# Nanobody variants against a VRR-NUC domain protein

The target was a VRR-NUC domain protein from Bacillota.

Target sequence: MPRVKESEIEARLVRGVKALGGVAYKFVSPGNVGVPDRVVVLPGGRVIFVELKAEGGRLSPMQRQQLARLRRLGADACEVKSETGVARFLEECCNRLEGGDAQ

Starting nanobody, numbered sequentially along the chain: QLQLQESGPGLVKPSETLSLTCTVSGGRINRPVFYWGWIRQPPGKGLEWIGHIGHDGSTNYNPSLENRVTISVDTSKNQFSLKLSSVTAADTAVYYCARGLAFDEDPLRYDYRGQGTLVTVSS

Predicted starting complex, target first:
């Protein structure tokens, strides 16, 4: 039974993005509650906003609203939950870096 | 969708070499964030890590098996393989191929695993 904190999930994302040649900066927008935790920038300039959650965690209403707003504006924005979610996110990043054969 | 499929003989004679291949589809094996591994489950026992190989060909093996294990990758076929030499009845198990993150410290933590294939070591 894994007991994985959100901070460990975040660290895994940061390390995985770095291994792909990208960066995962903390995202802060003073006065705007619920913005995603990280901005991922991949080689080639693709930007993805990421909200991180541990297993069992749920988006707050404000977090859900912010993700929906970013997506409506055409940005890549997603929730990444648990260790499994990080692995799937990194796989999707790999797909995008390879020219989007599965887009 | 990433899929992993084990293939190889289900019956191996004692003292011979167990040889399995994992075919990966829906994703590429040559990616820097992933390790490709082999695990097994003997009848009535827990999972045992055999070893894994990274995109750069680097290998890590379970110390209890390392003298008998070779894991290799064929990027042109998008496959990786296991050879376990000098098998005995103790090597009878369900063998799984699997994918994990390269920076993960737990050798049994995988995000994808094949269906498994039973290999019986018997005369």
């Amino acid at each position: 039974m894994p007991r994985v904190k959100e901070s460990e999930i975040e660290a895994r994302l940061v390390r995985g993005v770095k291994a792909l040649g990208g960066v995962a900066y903390k995202f802060v927008s003073p006065g705007n509650v619920g913005v995603p935790d990280r901005v991922v920038v991949l080689p080639g300039g693709r930007v993805i906003f990421v909200e991180l959650k541990a297993e069992g965690g749920r988006l707050s209403p404000m977090q859900r609203q912010q993700l929906a707003r970013l997506r409506r504006l055409g940005a890549d924005a997603c929730e990444v939950k648990s260790e499994t979610g990080v692995a799937r996110f990194l796989e999707e990043c790999c797909n995008r870096l390879e020219g989007g054969d599965a887009q | 969708q990433l899929q992993l499929q084990e293939s190889g003989p289900g019956l191996v004679k004692p003292s011979e070499t167990l040889s399995l291949t994992c075919t990966v589809s829906g994703g590429r094996i040559n990616r820097p964030v992933f390790y490709w591994g082999w695990i097994r489950q003997p009848p009535g026992k827990g999972l045992e890590w055999i070893g894994h190989i990274g995109h750069d060909g680097s290998t890590n093996y379970n110390p209890s098996l390392e003298n008998r294990v070779t894991i290799s990758v064929d990027t042109s076929k998008n496959q990786f393989s296991l050879k376990l030499s000098s098998v005995t009845a103790a090597d009878t198990a369900v063998y799984y191929c699997a994918r994990g993150l390269a920076f993960d410290e737990d050798p049994l933590r995988y995000d994808y695993r094949g269906q498994g294939t039973l290999v019986t070591v018997s005369s």

All structures and effects on binding described here were computed predictions, and none was measured.

1. The first variant combined F34T in CDR1 with F103E in CDR3. The starting design could not be placed reliably on the target, so neither phenylalanine had known partners. The prediction: a worse binder. The variant had no settled position either, so contacts could not explain the cost of trading two aromatic rings for polar groups.

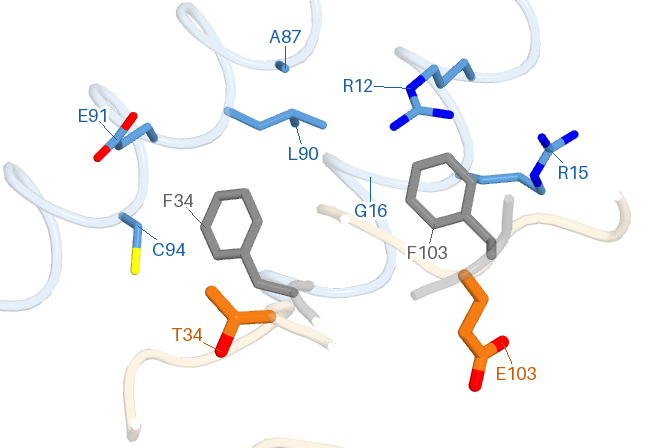
F103E and F34T, with old side chains in gray, new ones in orange and target residues, including Arg12, Arg15, Leu90 and Glu91, in blue. Only one of the repeated predictions is pictured each time, with dashes for its possible hydrogen bonds; the text follows the consensus of the predictions, so the two can differ.

2. R31Y and F34I changed two CDR1 residues of the starting design, again with no dependable contacts to compare. The pair impaired predicted binding. Placement remained uncertain, and the effect of losing the charge at 31 could not be separated from that of losing the ring at 34.

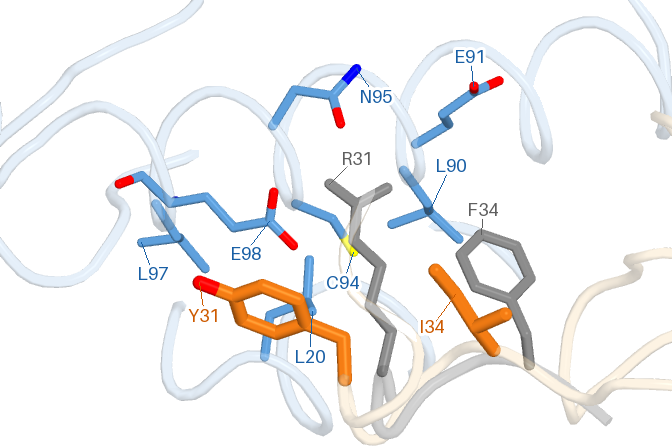
R31Y and F34I, with target residues including Leu90, Glu91, Cys94, Asn95 and Glu98.

3. R28Y in CDR1 and R99P in CDR3 replaced two arginines whose partners were likewise unknown. With these substitutions, predicted binding went down, and the starting design remained the incumbent. No reliable binding mode emerged. Lost positive charge or a proline-constrained backbone might have been responsible.

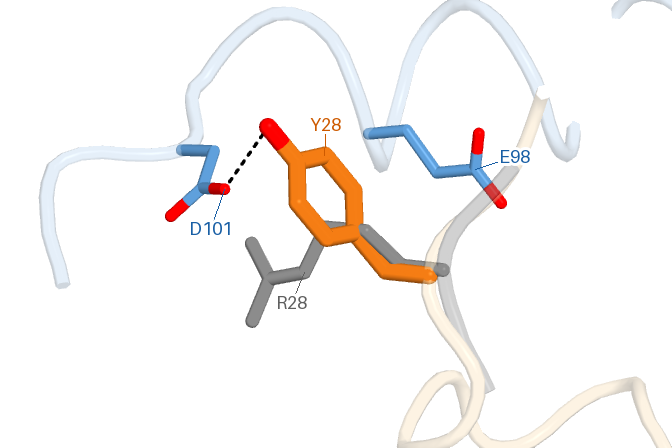
R28Y, with the old binder laid onto the new pose, beside target Glu98 and Asp101.

4. L101F put an aromatic ring in place of a CDR3 leucine that had no assignable contacts. Predicted affinity turned out higher, and the variant became the incumbent. The nanobody now had a credible position, with Phe101 against target Arg12, Ala87 and Leu90. The larger, flatter side chain probably anchored the loop by spanning the two helices that carry these residues.

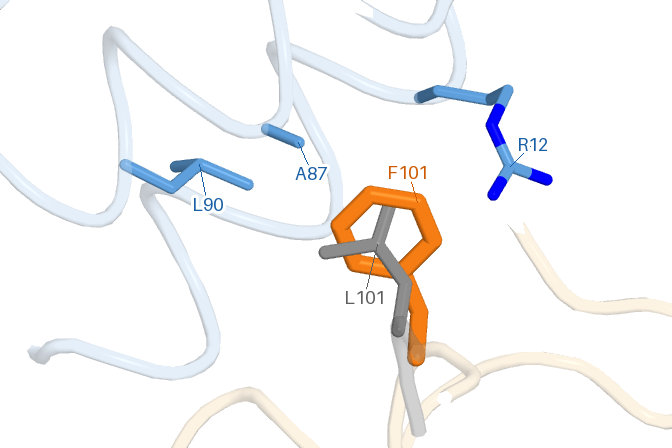
L101F with target Arg12, Ala87 and Leu90.

5. R31I replaced a CDR1 arginine that lay against target Cys94, hydrogen-bonded to Asn95 and formed a salt bridge with Glu98. The prediction: about the same binding, so the incumbent stayed. Ile31 packed against target Glu91 and Cys94, and this nonpolar contact may have roughly offset the loss of the polar ones.

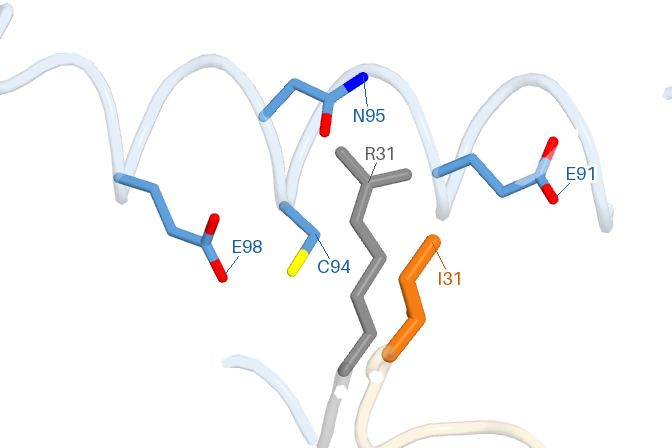
R31I with target Glu91, Cys94, Asn95 and Glu98.

6. A102S and Y112T both fell in CDR3, where Ala102 had no consistent contact and Tyr112 only grazed target Thr84. Together they improved predicted binding and were carried forward. Neither new residue held a steady contact, but binder Arg31 gained a salt bridge with target Glu91. The benefit was probably indirect and could not be assigned to either substitution.

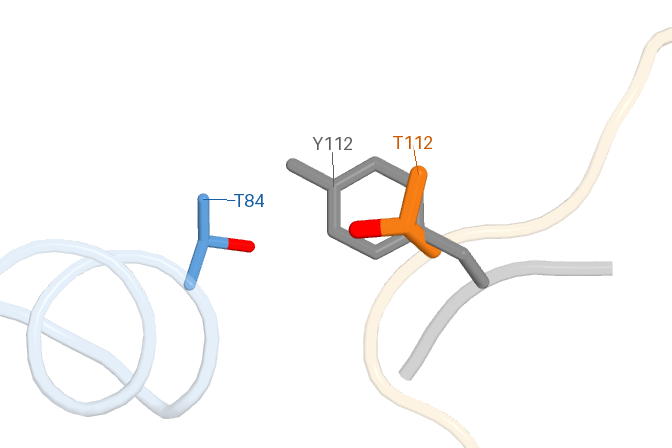
Y112T with target Thr84.

7. P32I exchanged a CDR1 proline that just reached target Leu20. With isoleucine there, modelled binding went up, giving a new incumbent. Ile32 brushed target Ala19 and Leu20. Such light contact explained little, although a hydrophobic side chain suits that patch and removing the proline may have let the loop settle better.

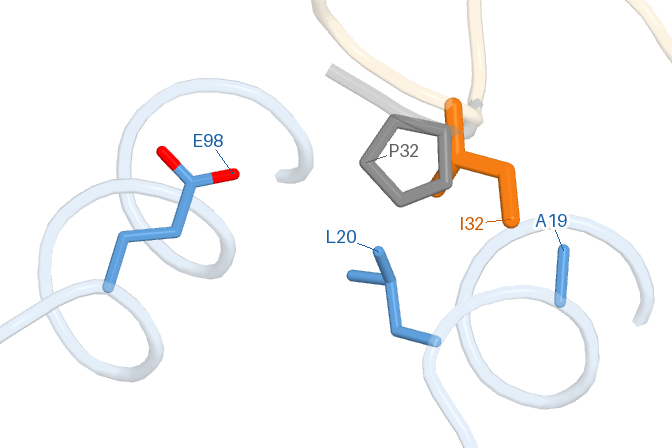
P32I with target Ala19, Leu20 and Glu98.

8. Y35I changed a CDR1 tyrosine with no lasting contact to the target. Predicted affinity turned out essentially unchanged, and the incumbent was retained. Ile35 also stayed off the interface. Binder Gln1 picked up a hydrogen bond to target Arg88, with no evident net benefit.

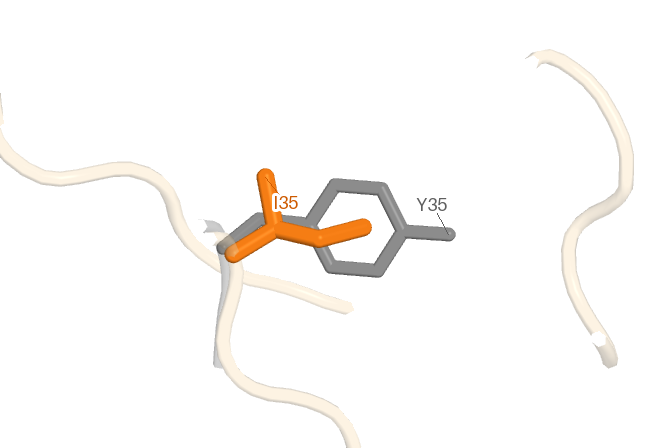
Y35I, with no target residue close enough to be drawn.

9. I29V shortened a CDR1 side chain that did not engage the target. The prediction: no real change in binding, and the substitution was not kept. Val29 made no steady contact either, and so similar a branched residue presumably filled the same role within the loop.

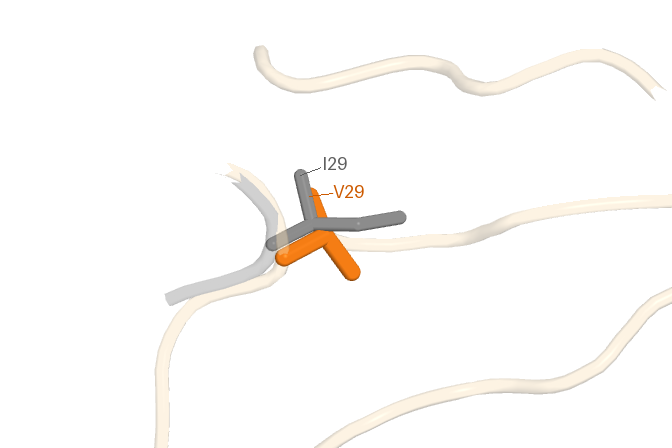
I29V, with no target residue near enough to show.

10. G27F added a bulky ring at a CDR1 glycine that lightly touched target Glu91. It impaired predicted binding and was dropped. Phe27 rested on Glu91, but binder Arg28 lost its backbone hydrogen bond to that glutamate and Arg31 lost its salt bridge to it. Binder Phe34 shifted from target Ala87 to Cys94, and binder Val33 gained contact with target Ala19. The ring seemed to displace CDR1, costing more in polar bonds than it returned in packing.

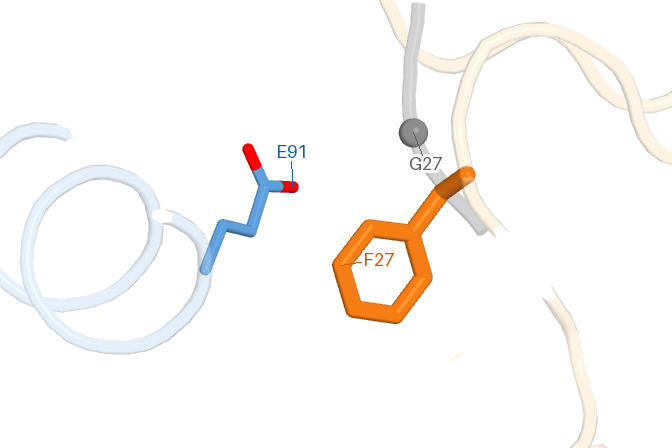
G27F with target Glu91.

11. F103V replaced a CDR3 phenylalanine that covered target Arg12, Arg15, Gly16 and Leu90 and made a backbone hydrogen bond to Arg15. With valine there, predicted binding fell sharply, so Phe103 stayed. Val103 kept only the packing against Arg15, although binder Val33 now reached target Gly16. Glycine leaves a shallow hollow on a helix, which a broad ring probably filled far better than a short, branched side chain.

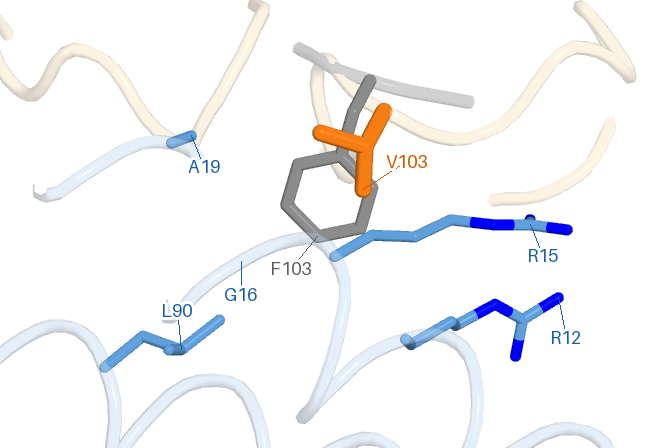
F103V with target Arg12, Arg15, Gly16, Ala19 and Leu90.

12. Y35I returned, paired with L108G in CDR3. Neither original residue was in steady contact with the target. Predicted affinity turned out higher, and both substitutions entered the incumbent. The new residues also stayed clear of the target, but binder Phe101 gained packing against target Glu83, binder Asp104 came near that same like-charged residue, and binder Arg99 lost its salt bridge with target Glu91. Since Y35I alone had been neutral, Gly108 probably mattered, alone or with Ile35, perhaps by letting CDR3 reshape.

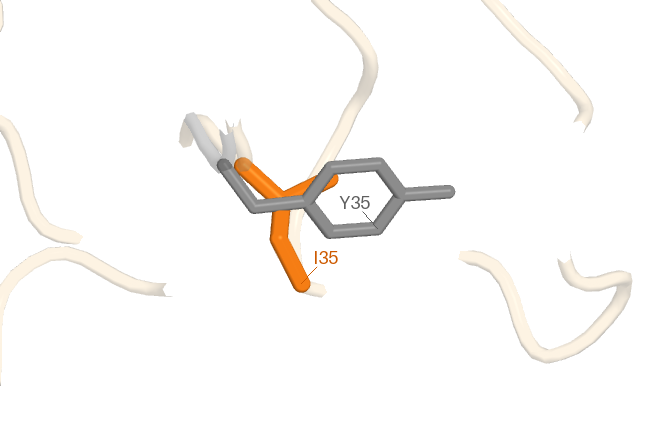
Y35I in the paired variant, with no target residue within drawing distance.

13. R99G removed a side chain at the base of CDR3 that now only skimmed target Ala87 and Glu91. The prediction: a far worse binder, which was discarded. The nanobody could no longer be placed with confidence. The faint contacts did not account for so large a loss, but Arg99 may have supported the loop's shape or supplied useful charge near Glu91.

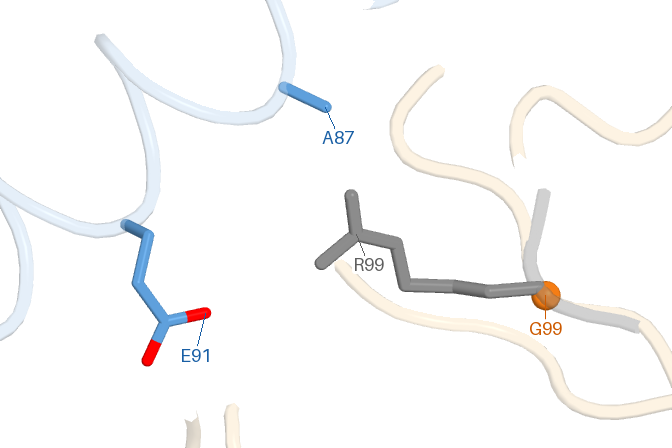
R99G, with the variant laid onto the earlier design's pose, beside target Ala87 and Glu91.

14. G27A in CDR1 was combined with D104Y in CDR3. Gly27 grazed target Glu91, while Asp104 formed salt bridges with target Arg12 and Arg15 and sat near Glu83. The pair severely impaired predicted binding and was not kept. Ala27 still only grazed Glu91. Tyr104 lay against both arginines and hydrogen-bonded to the Arg12 backbone, and binder Phe101 lost contact with Glu83. Losing the salt bridges was the likeliest cause, though neither substitution was tested alone.

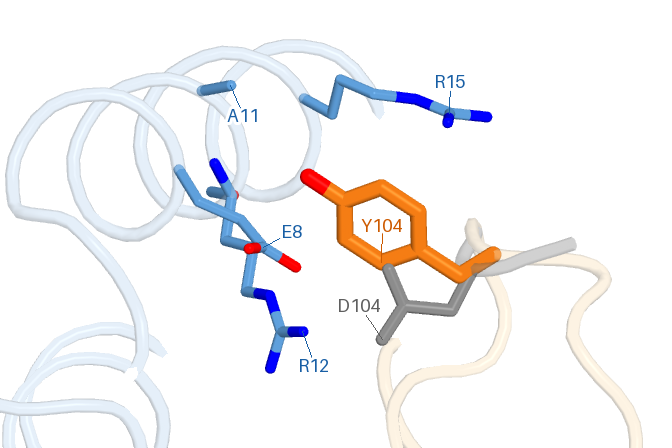
D104Y with target Glu8, Ala11, Arg12 and Arg15.

15. R28S came with the reversion F101L. Arg28 had a backbone hydrogen bond to target Glu91 and a salt bridge with Glu98, and Phe101 sat among target Arg12, Glu83, Val86, Ala87 and Leu90. With both changed, modelled binding dropped steeply, and the incumbent stood. Ser28 kept only the backbone bond, Leu101 reached only Arg12 and Ala87, and binder Val33 left target Leu90. Binder Arg99 regained its bridge to Glu91 and binder Asp111 packed against Ala87, without making up the loss. Variant 4 suggested that the missing ring contributed, and the missing charge may have too.

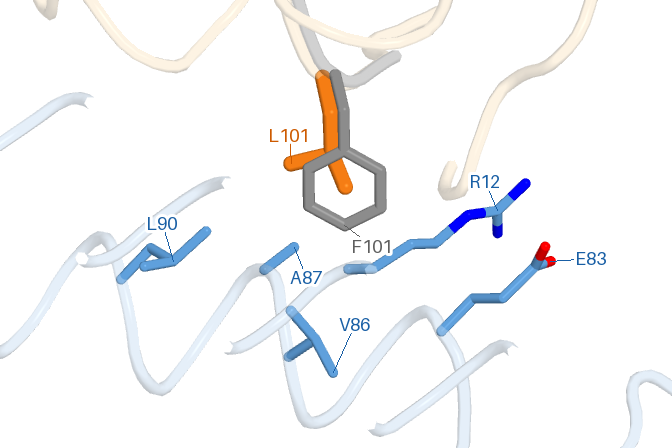
F101L with target Arg12, Glu83, Val86, Ala87 and Leu90.

16. G27R and R28N moved the arginine one place along CDR1. Gly27 had been in slight contact with target Glu91, and Arg28 had bonded to Glu91 and Glu98. Predicted affinity turned out far lower, and the variant was set aside. Arg27 leaned on Glu91, while Asn28 held no steady contact. Binder Arg99 bridged to Glu91, but binder Phe101 and Arg109 lost their packing against target Glu83 and Arg12, respectively. Keeping the loop's net charge was apparently not enough when its position changed.

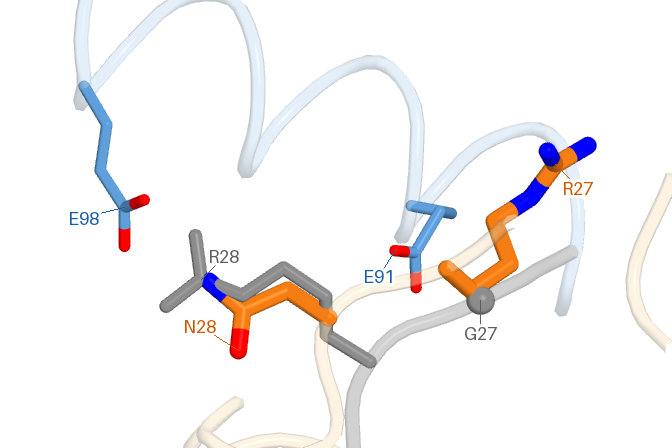
G27R and R28N with target Glu91 and Glu98.

17. D111H replaced a CDR3 aspartate that was just within reach of target Glu83, Thr84 and Ala87. The prediction: a better binder, which became the incumbent. His111 packed against Glu83 and Ala87, and binder Arg99 recovered its salt bridge with target Glu91. Histidine probably helped by removing a negative charge beside Glu83 and offering a ring to the helix surface.

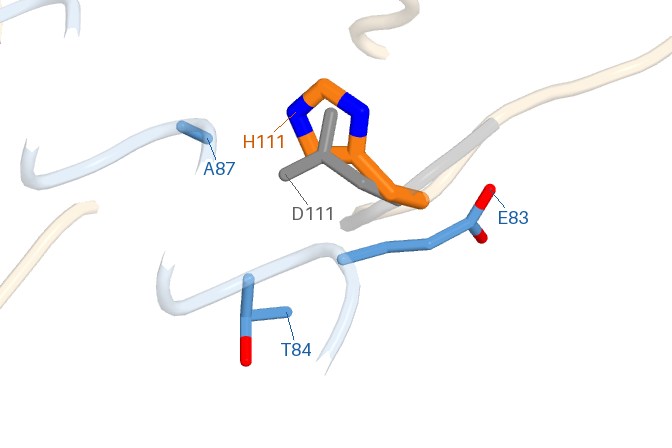
D111H with target Glu83, Thr84 and Ala87.

The best design overall was variant 17, carrying P32I, Y35I, L101F, A102S, L108G, D111H and Y112T. It was predicted to bind far better than the starting nanobody, with a confidently modelled interface.

Final sequence: QLQLQESGPGLVKPSETLSLTCTVSGGRINRIVFIWGWIRQPPGKGLEWIGHIGHDGSTNYNPSLENRVTISVDTSKNQFSLKLSSVTAADTAVYYCARGFSFDEDPGRYHTRGQGTLVTVSS

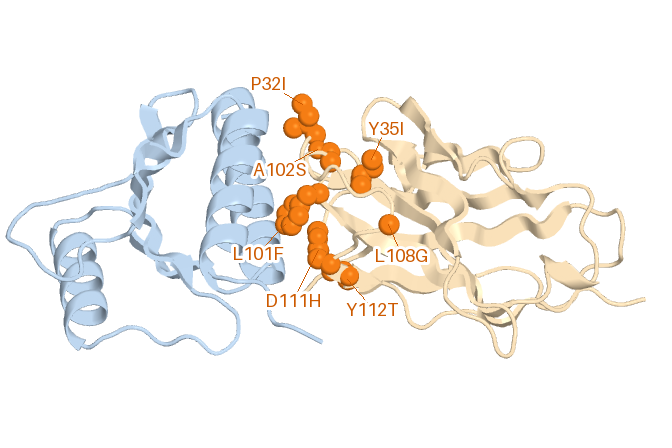
The whole final complex, with the target in pale blue, the binder in pale orange and side chains that differ from the start as orange spheres.

The predictions favored a binder that laid aromatic rings across two target helices and matched the charges on either side. Binder Phe101 and Phe103 formed the center, both touching target Arg12 and Leu90, with binder Val33, Phe34 and His111 extending the packing. Binder Arg28, Arg31 and Arg99 met the acidic stretch formed by target Glu91 and Glu98, although isoleucine was tolerated at 31. Binder Asp104 paired with target Arg12 and Arg15, and binder Arg109 with target Glu83. At the margins, the predictions favored Ile32 and the combinations that included smaller residues at 108 and 112.

They disfavored smaller aliphatic residues at 101 and 103, glycine at 99, a bulky ring at 27 and, compared with histidine, aspartate at 111. Variants lacking Arg28 or Asp104 also fared worse, always alongside a second substitution, so keeping those charges appeared the safer choice.